Scientist: The target is the plasmid stabilization protein from Planctomycetia, and the binder is a nanobody.
Target sequence: MKPTTLHEDAEAELCQALEYYAGQRPGLDGEFRREFEEALKRIRENPLTYAVEDDDGVRYCPLRRFPYTLVYVDLNDCVWVAAMAHQHRRPRYWAIRRPSV
Starting nanobody sequence: QVQLQESGGGLVQAGGSLRLSCAVSGSSFSDLLLGWYRQAPGKQREFVASITRGGNTFYRDSVKGRFTISRDNAKNTVYLQMNSLKPEDTAVYYCNAWNPLRIDTGGPKNYWGQGTQVTVSS

In silico complex, binder last:
Amino acid sequence: MKPTTLHEDAEAELCQALEYYAGQRPGLDGEFRREFEEALKRIRENPLTYAVEDDDGVRYCPLRRFPYTLVYVDLNDCVWVAAMAHQHRRPRYWAIRRPSV
Amino acid sequence: QVQLQESGGGLVQAGGSLRLSCAVSGSSFSDLLLGWYRQAPGKQREFVASITRGGNTFYRDSVKGRFTISRDNAKNTVYLQMNSLKPEDTAVYYCNAWNPLRIDTGGPKNYWGQGTQVTVSS
Repeated sequence: MKPTTLHEDAEAELCQALEYYAGQRPGLDGEFRREFEEALKRIRENPLTYAVEDDDGVRYCPLRRFPYTLVYVDLNDCVWVAAMAHQHRRPRYWAIRRPSV
Repeated sequence: QVQLQESGGGLVQAGGSLRLSCAVSGSSFSDLLLGWYRQAPGKQREFVASITRGGNTFYRDSVKGRFTISRDNAKNTVYLQMNSLKPEDTAVYYCNAWNPLRIDTGGPKNYWGQGTQVTVSS
């Protein structure tokens, strides 16, 4: 099973979401962490679970209870997460992001 | 097993400064998302600050400009520099470490320290 990696801006988006939910209700950031971990497990175990929608290799794994989507690409050496995208962000705002070596 | 040990708490006058440290053992420190939370008597634990592996930082609004989180990967330590302290900053401060990418090992992914008391007197 190949590793998963996060773009640095996706990691920042993850932490920003955790900050936000921690401020909304005690324990909600913990619920968000668990949903992120469950989503990451799904795409790591089967990267092809979600279809490519735009002929660019990019796939979308939505969280169940939070308005966020893991934006990822199934690369030869890893499953690369390009974004933790809030549903109200501009479509494809992460498109300039590139995996690091 | 990841273990977290906070230090650097104490009693300080309002307007003063403290630097908290959290030593992390038992895991690859550079893979961790690190943070500080606090809990005052009778209140829920609240977020204070966090830092990504790449050094991006996030702060509770009430501490922005006064507190600085940093990490030293060579020493496996995360710090919270607290300046211009106010009585409302009085709390037990907890170090938090999370490895969001260790979903396939079955072990714990989210770790907490024992806490260090910070008391700010007027």
Everything discussed here, structures and outcomes alike, comes from computer models and has not been tested by experiment. The first mutation is Arg53→Ser, in the nanobody's second binding loop, CDR2, counting residues straight along the chain. What does it do?

Colleague: The mutant ranks far worse than the starting design, so Arg53 stays. In the starting design, Arg53 packs against Glu11 on a target helix, forms a salt bridge with it, and adds a hydrogen bond from its own backbone. With Ser53, the model can't place the nanobody on the target reliably, so there are no new contacts to compare. A likely reason is charge: serine is short and neutral, and cannot pair with the acidic Glu11 as arginine does.

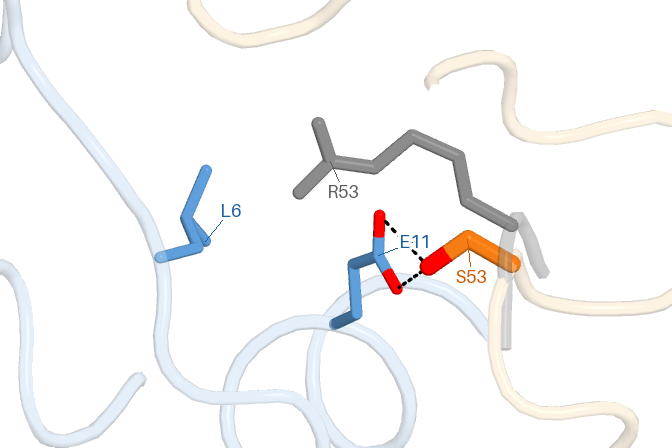
Arg53→Ser near target residues Leu6 and Glu11, with the old side chain in gray, the new one in orange and the target's residues in blue. Here and below, any dashes link polar atoms that lie close in one sampled model; only those that persist from model to model count as bonds in the text.

Scientist: Next is Pro100→Ile, in the third loop, CDR3. How does that compare with the starting design?

Colleague: It ranks far better and becomes the best design so far, so Ile100 is carried forward. Pro100 packs against the target's Leu14 and Phe36; Ile100 keeps Phe36 and exchanges Leu14 for Leu6. Some contacts disappear elsewhere, including the backbone hydrogen bond from Arg53 to Glu11 and the packing of the binder's Leu101 on Leu6. The gain probably reflects a greasy, flexible side chain suiting a greasy patch, though the contact changes alone don't account for its size.

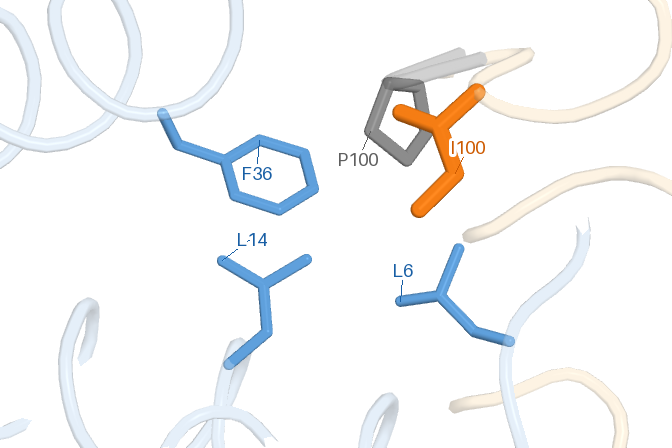
Pro100→Ile near target residues Leu6, Leu14 and Phe36.

Scientist: Now four mutations at once: Arg53→Trp/Tyr59→Arg/Arg102→Gly/Thr105→Asp. The first two are in CDR2 and the others in CDR3. What happens?

Colleague: This mutant is predicted to bind much more weakly than the best design so far, and none of the four is kept. Trp53 makes a backbone hydrogen bond to Glu11, but the packing and salt bridge of Arg53 are gone. Residues 59, 102 and 105 have little contact with the target before or after. Away from the mutations, the binder's Lys64 loses its salt bridge with Glu19. Losing positive charge opposite Glu11 may well contribute, but with four changes together the blame can't be assigned.

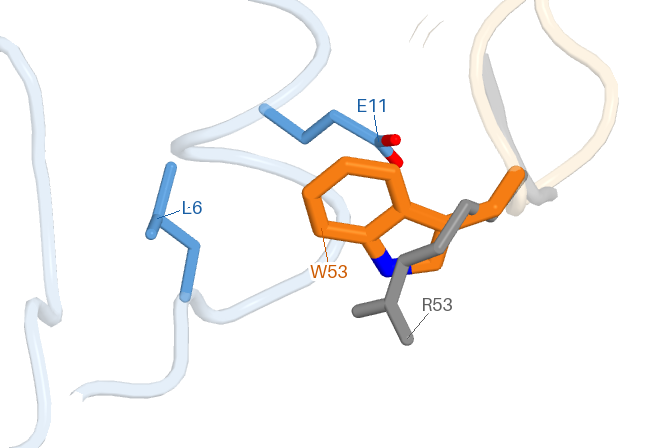
Arg53→Trp near target residues Leu6 and Glu11.

Scientist: What about Asn110→Asp, near the end of CDR3?

Colleague: It ranks about level with the best design so far, and Asn110 is retained. Asn110 hydrogen-bonds to the target's Arg33. Asp110 forms salt bridges with both Arg33 and Arg34, yet its negative charge also comes close to Glu37. Perhaps the new attraction and the new repulsion roughly cancel.

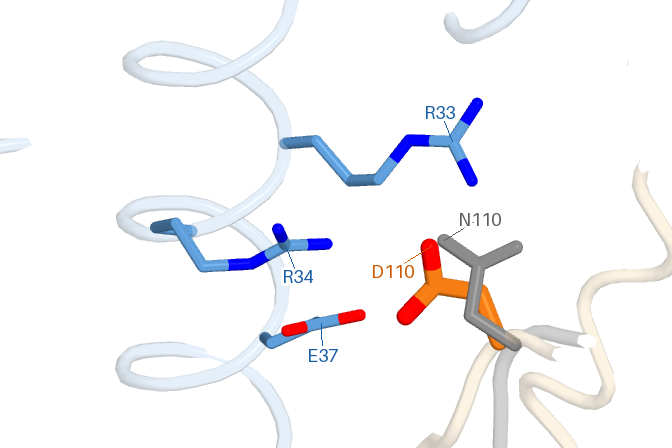
Asn110→Asp near target residues Arg33, Arg34 and Glu37.

Scientist: And Arg102→Tyr, at the part of CDR3 near the target's Arg44?

Colleague: There is no real change in rank, so Arg102 remains. The contacts would suggest otherwise: Arg102 only grazes Arg44, whereas Tyr102 packs against Thr4, Leu40, Lys41 and Arg44 and makes a backbone hydrogen bond to Thr4. Nothing in the contacts explains why so much extra touching brings no predicted benefit.

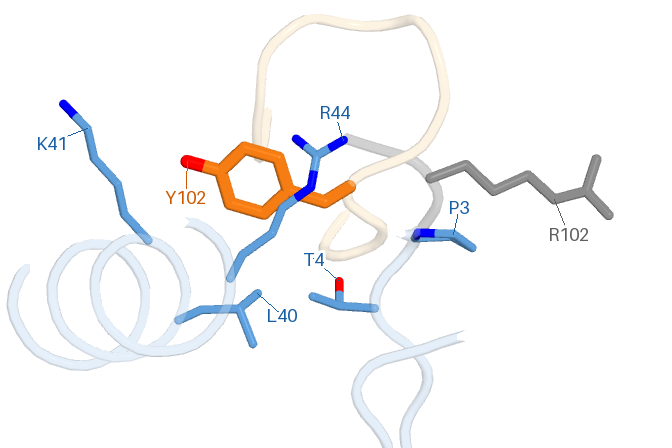
Arg102→Tyr near target residues Pro3, Thr4, Leu40, Lys41 and Arg44.

Scientist: Lys109→Tyr swaps a charged side chain for an aromatic one, late in CDR3. Where does it rank?

Colleague: It ranks better, and Tyr109 joins Ile100 in the best design so far. Lys109 has no lasting contact with the target in that design. Tyr109 packs on Glu37 and hydrogen-bonds to Lys41, while the binder's Ile103 and Asp104 now pack on Lys41 too. One inference is that a neutral side chain suits this spot better than a lysine, which would sit near the target's own Lys41.

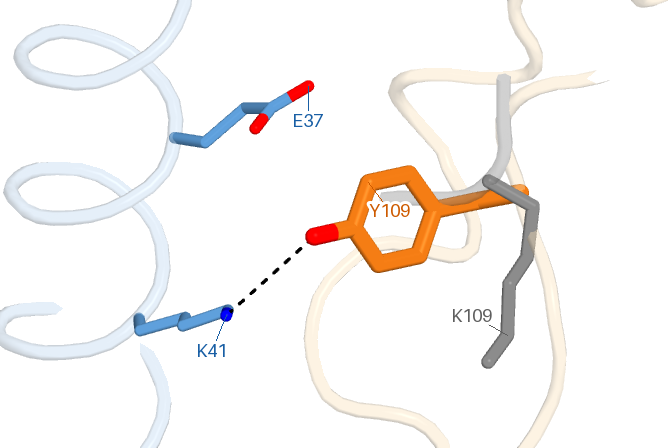
Lys109→Tyr near target residues Glu37 and Lys41.

Scientist: Ser50→Trp puts a very large side chain at the start of CDR2. Does the interface accept it?

Colleague: Not well: the mutant ranks worse than the best design so far, and Ser50 stays. Ser50 hardly meets the target, touching only Cys15, while Trp50 packs against Cys15, Leu18 and Arg33. In exchange, the binder's Leu33 loses its packing on Cys15, Tyr37 its hydrogen bond to Arg33, and Asn56 its packing on Ala12. The tryptophan is probably too bulky here and disturbs its neighbors.

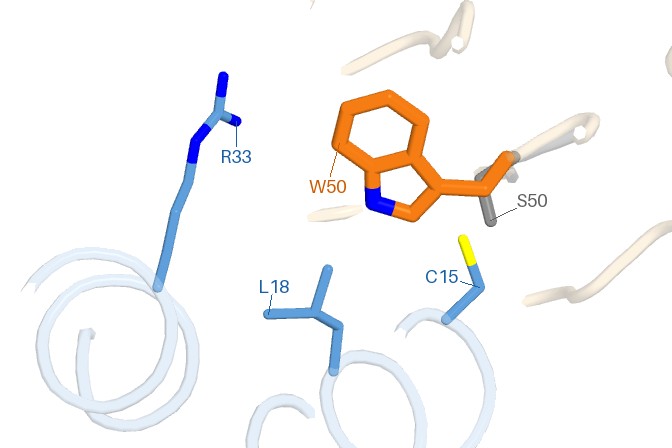
Ser50→Trp near target residues Cys15, Leu18 and Arg33.

Scientist: Another group of four: Leu33→Ile/Gly54→Ala/Ile100→Val/Asp104→Gly. That covers CDR1, CDR2 and two places in CDR3. What is the result?

Colleague: The mutant is predicted to bind more tightly, and all four mutations enter the best design so far. Ile33 packs on Glu11 as well as Cys15, and Ala54 gains packing on Glu8, where Gly54 had no steady contact. Val100 keeps Leu6 and Phe36 but gives up Glu11. Asp104 packed on Lys41 and Glu45, with its negative charge close to that of Glu45; Gly104 removes both the packing and the clash of charges. Any of these could matter, and the group result doesn't say which does.

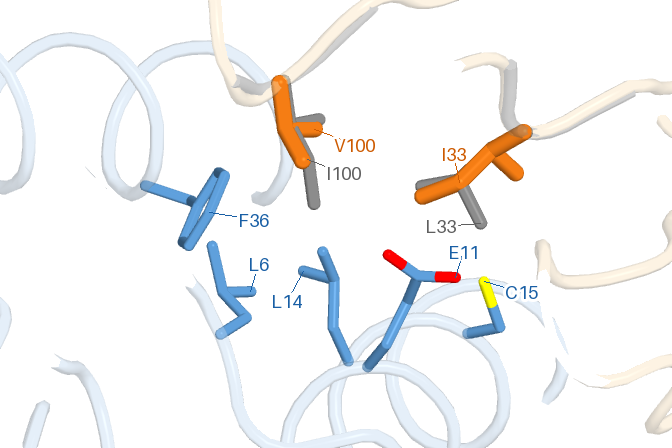
Ile100→Val and Leu33→Ile near target residues Leu6, Glu11, Leu14, Cys15 and Phe36.

Scientist: Then Ile33→Leu tests one of those four by reversing it. Does the rank move?

Colleague: It stays about the same, and Ile33 is kept. Ile33 packs on Glu11 and Cys15, while Leu33 makes only light contact with Glu11, Leu14 and Cys15, and the backbone hydrogen bond from Arg53 to Glu11 drops out. Both side chains are greasy and similar in size, which may be why the swap matters so little. It also suggests that Ile33 was not the main source of the group's improvement.

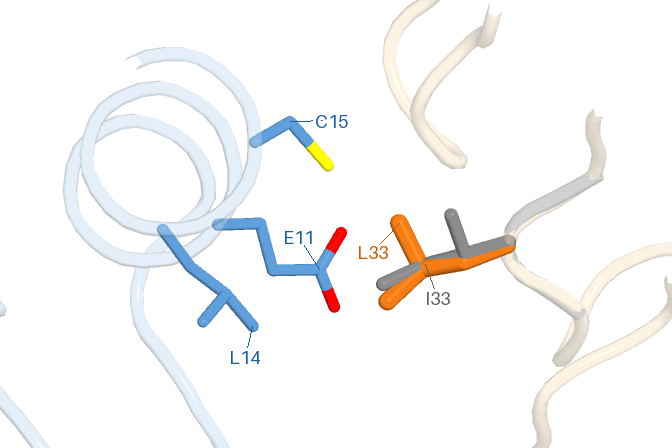
Ile33→Leu near target residues Glu11, Leu14 and Cys15.

Scientist: Tyr109→Phe removes just a hydroxyl group. What does that cost or gain?

Colleague: Neither, as far as the ranking shows: the mutant is on a par with the best design so far, which keeps Tyr109. Tyr109 packs on Glu37 and Lys41 and hydrogen-bonds to both. Phe109 retains the packing and loses the hydrogen bonds, so those bonds probably add little to predicted binding.

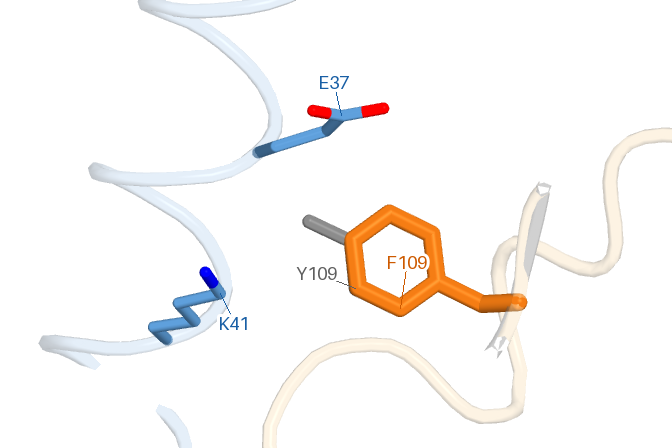
Tyr109→Phe near target residues Glu37 and Lys41.

Scientist: Phe58→Tyr does the reverse in CDR2, adding a hydroxyl. Is that felt?

Colleague: Hardly; the two rank about equally, and Phe58 stays. Phe58 packs across Ala12, Cys15, Gln16 and Glu19. Tyr58 keeps all of that, and its side chain adds a hydrogen bond to the backbone of Ala12. Meanwhile, Asn56 next door loses its packing on Ala12, which may offset the gain.

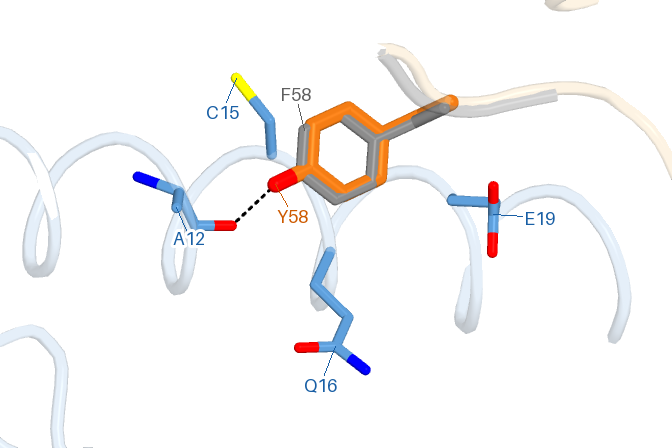
Phe58→Tyr near target residues Ala12, Cys15, Gln16 and Glu19.

Scientist: Next, Ala54→Val/Tyr59→Phe/Arg102→Asp/Tyr109→Ile, two in CDR2 and two in CDR3. How does this mutant do?

Colleague: It matches the best design so far without passing it, so none of the four is adopted. Val54 packs on Glu8 just as Ala54 does. Residues 59 and 102 still only graze Glu19 and Arg44. Ile109 packs on Glu37 but loses Lys41 and both hydrogen bonds. Most of these places lie at the edge of the contact, which may explain the tolerance, although opposing effects could also be hidden in the group.

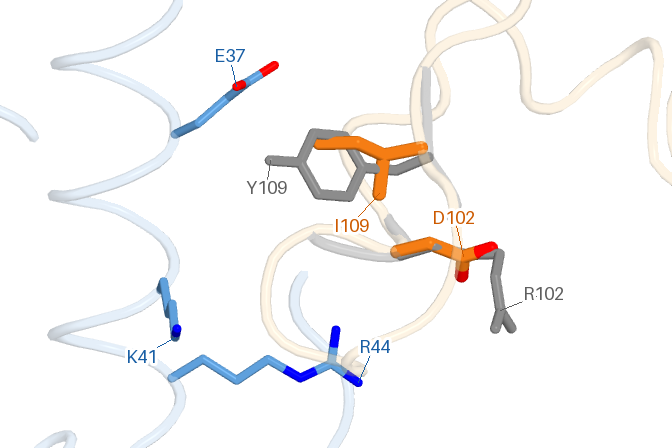
Tyr109→Ile and Arg102→Asp near target residues Glu37, Lys41 and Arg44.

Scientist: And Asn56→Tyr/Phe58→Leu/Asn96→Phe/Tyr109→Val?

Colleague: This one ranks worse, and all four original residues remain. Tyr56 does gain contact, packing on Ala12 and Gln16 and hydrogen-bonding to Gln16. Leu58, however, no longer reaches Ala12 or Cys15, Phe96 packs on Arg33 in place of the hydrogen bond made by Asn96, and Val109 has only slight contact with Glu37. The smaller side chain at 58 and the lost polar contact at 96 are both plausible causes, but neither is isolated.

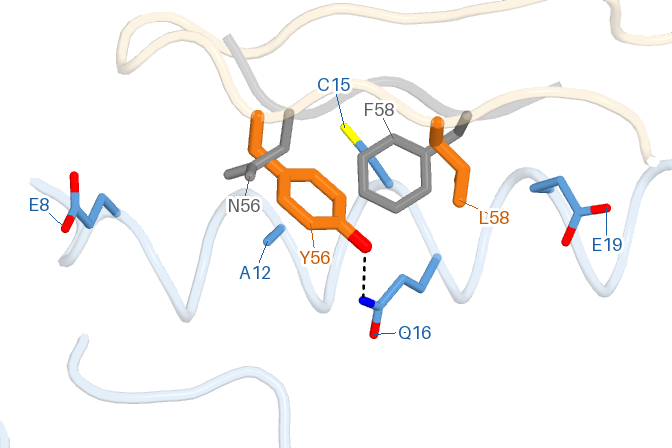
Phe58→Leu and Asn56→Tyr near target residues Glu8, Ala12, Cys15, Gln16 and Glu19.

Scientist: Arg102→Lys keeps the positive charge. Is there any difference?

Colleague: None worth noting, so Arg102 stays. Arginine and lysine alike touch the target's Arg44 only lightly. With the same charge and so little contact, a flat result is what one would expect.

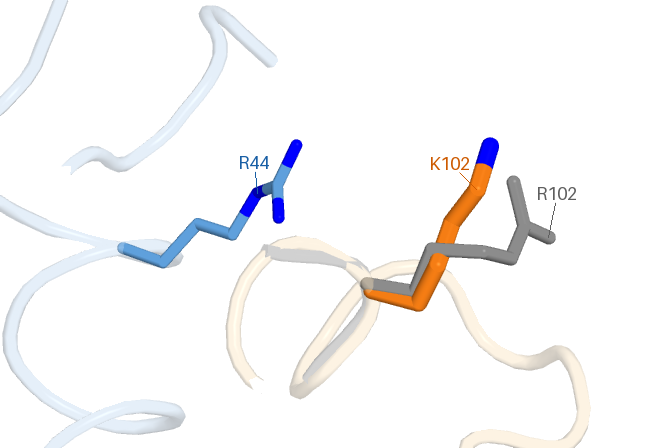
Arg102→Lys near target residue Arg44.

Scientist: What of Arg53→Ser/Phe58→Ile/Ile103→Leu/Tyr109→Phe?

Colleague: It ranks far worse, and the best design so far is unchanged. Ser53 still hydrogen-bonds to Glu11, through both backbone and side chain, but the salt bridge is gone. Ile58 keeps Cys15 and Gln16 and loses Ala12 and Glu19; Leu103 loses Phe36 and Lys41; Phe109 just brushes Glu37. Ser53 is the leading suspect, because the same mutation alone ranks far worse in the starting design. The others may add to the damage.

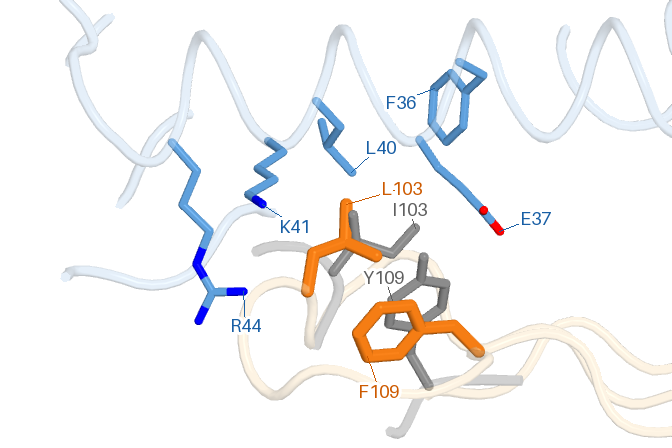
Ile103→Leu and Tyr109→Phe near target residues Phe36, Glu37, Leu40, Lys41 and Arg44.

Scientist: Tyr109→Asn puts a small polar side chain where the aromatic ring was. What then?

Colleague: The rank is about the same again, and Tyr109 is kept. Asn109 has only slight contact with Glu37, and Ile103 loses its packing on Lys41. Since so much contact goes at so little predicted cost, the ring itself seems not to be essential. That fits the idea that being neutral matters more here than being aromatic.

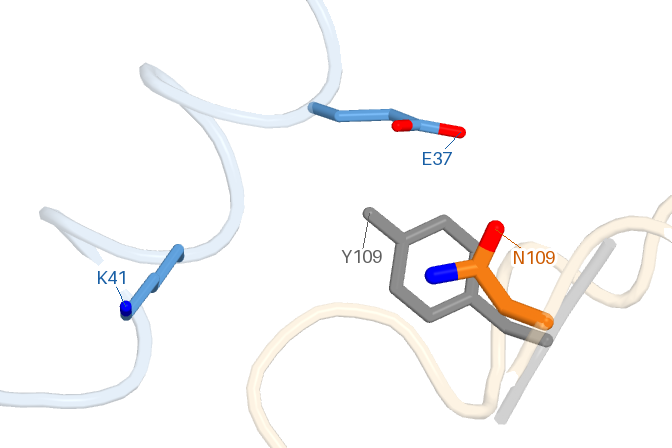
Tyr109→Asn near target residues Glu37 and Lys41.

Scientist: Now Trp98→Leu, in the middle of CDR3. How does it fare?

Colleague: It is predicted to bind more weakly, so Trp98 stays. Trp98 packs against Leu14, Leu18, Arg33, Phe36 and Glu37 and hydrogen-bonds to Glu37. Leu98 packs on Arg33 alone, and the hydrogen bonds from the binder's Tyr37 and Asn96 to Arg33 are lost as well. Leucine is greasy too, but probably too small to cover the same area.

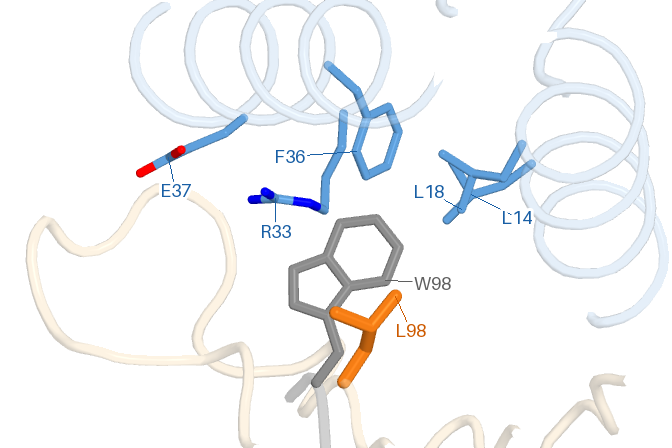
Trp98→Leu near target residues Leu14, Leu18, Arg33, Phe36 and Glu37.

Scientist: And Ile33→Pro/Trp98→Met/Ile103→His/Tyr109→Asp?

Colleague: The mutant ranks far worse, and none of the four is taken up. Pro33 loses Cys15. Met98 keeps Leu14, Leu18 and Arg33 but not Phe36 or Glu37. His103 gives up nearly all of Ile103's contacts, which are packing on Phe36, Glu37, Leu40 and Lys41 and a backbone hydrogen bond to Arg44. Asp109 sets a negative charge near Glu37. Several of these could hurt, and their shares can't be separated.

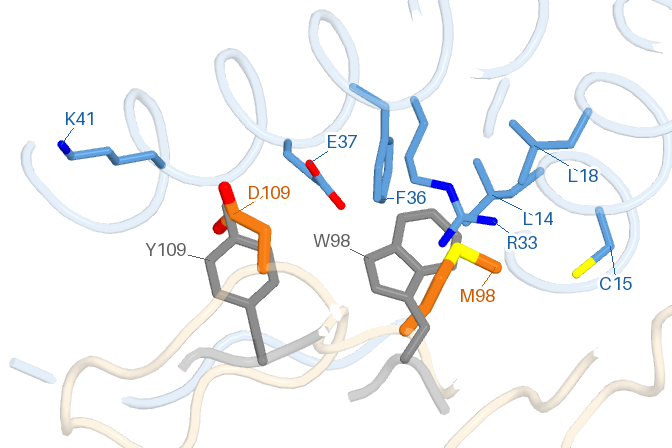
Trp98→Met and Tyr109→Asp near target residues Leu14, Cys15, Leu18, Arg33, Phe36, Glu37 and Lys41.

Scientist: So which design comes out on top overall?

Colleague: The one carrying Leu33→Ile/Gly54→Ala/Pro100→Val/Asp104→Gly/Lys109→Tyr relative to the start. It ranks far better than the starting design.
Best design sequence: QVQLQESGGGLVQAGGSLRLSCAVSGSSFSDLILGWYRQAPGKQREFVASITRAGNTFYRDSVKGRFTISRDNAKNTVYLQMNSLKPEDTAVYYCNAWNVLRIGTGGPYNYWGQGTQVTVSS

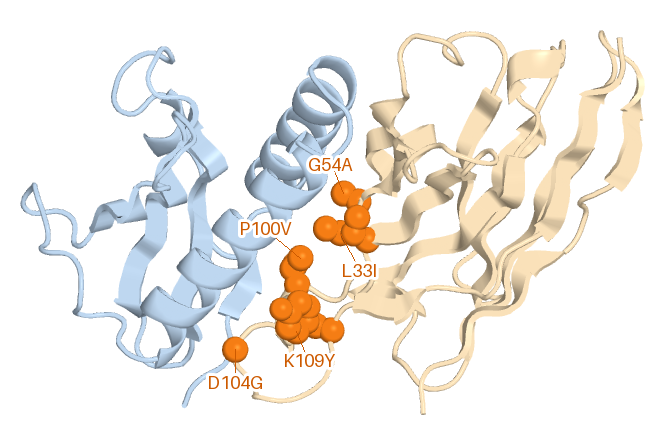
The whole complex of the final design, with the target in pale blue, the nanobody in pale orange and the side chains that differ from the start as orange spheres.

Scientist: What does this target want from a binder, then?

Colleague: The predictions favor a positive charge facing Glu11 and a broad greasy surface against the neighboring helices. Arg53 supplies the charge: serine alone ranks far worse, and tryptophan appears only in a group that does too. Trp98 supplies much of the surface, and leucine is too little. Position 100 favors a branched greasy side chain over proline; isoleucine shows this alone, valine only within a group. Position 33 accepts isoleucine or leucine equally.

At 58, phenylalanine and tyrosine do equally well, while leucine and isoleucine appear only in groups that rank worse. Ile103 and Asn96 also look worth keeping, with the same caution. Position 109 favors a neutral side chain over lysine, and tyrosine, phenylalanine and asparagine rank alike. Position 102 tolerates tyrosine or lysine, and 110 takes asparagine or aspartate.

What to avoid is losing the charge at 53, shrinking Trp98, or forcing bulk in at 50. Negative charge near Glu37 or Glu45 is a more doubtful risk: Asp110 does no harm alone, and Asp109 and Asp104 were only changed in groups. Extra contact is no guarantee either, as Tyr102 and Trp50 both show.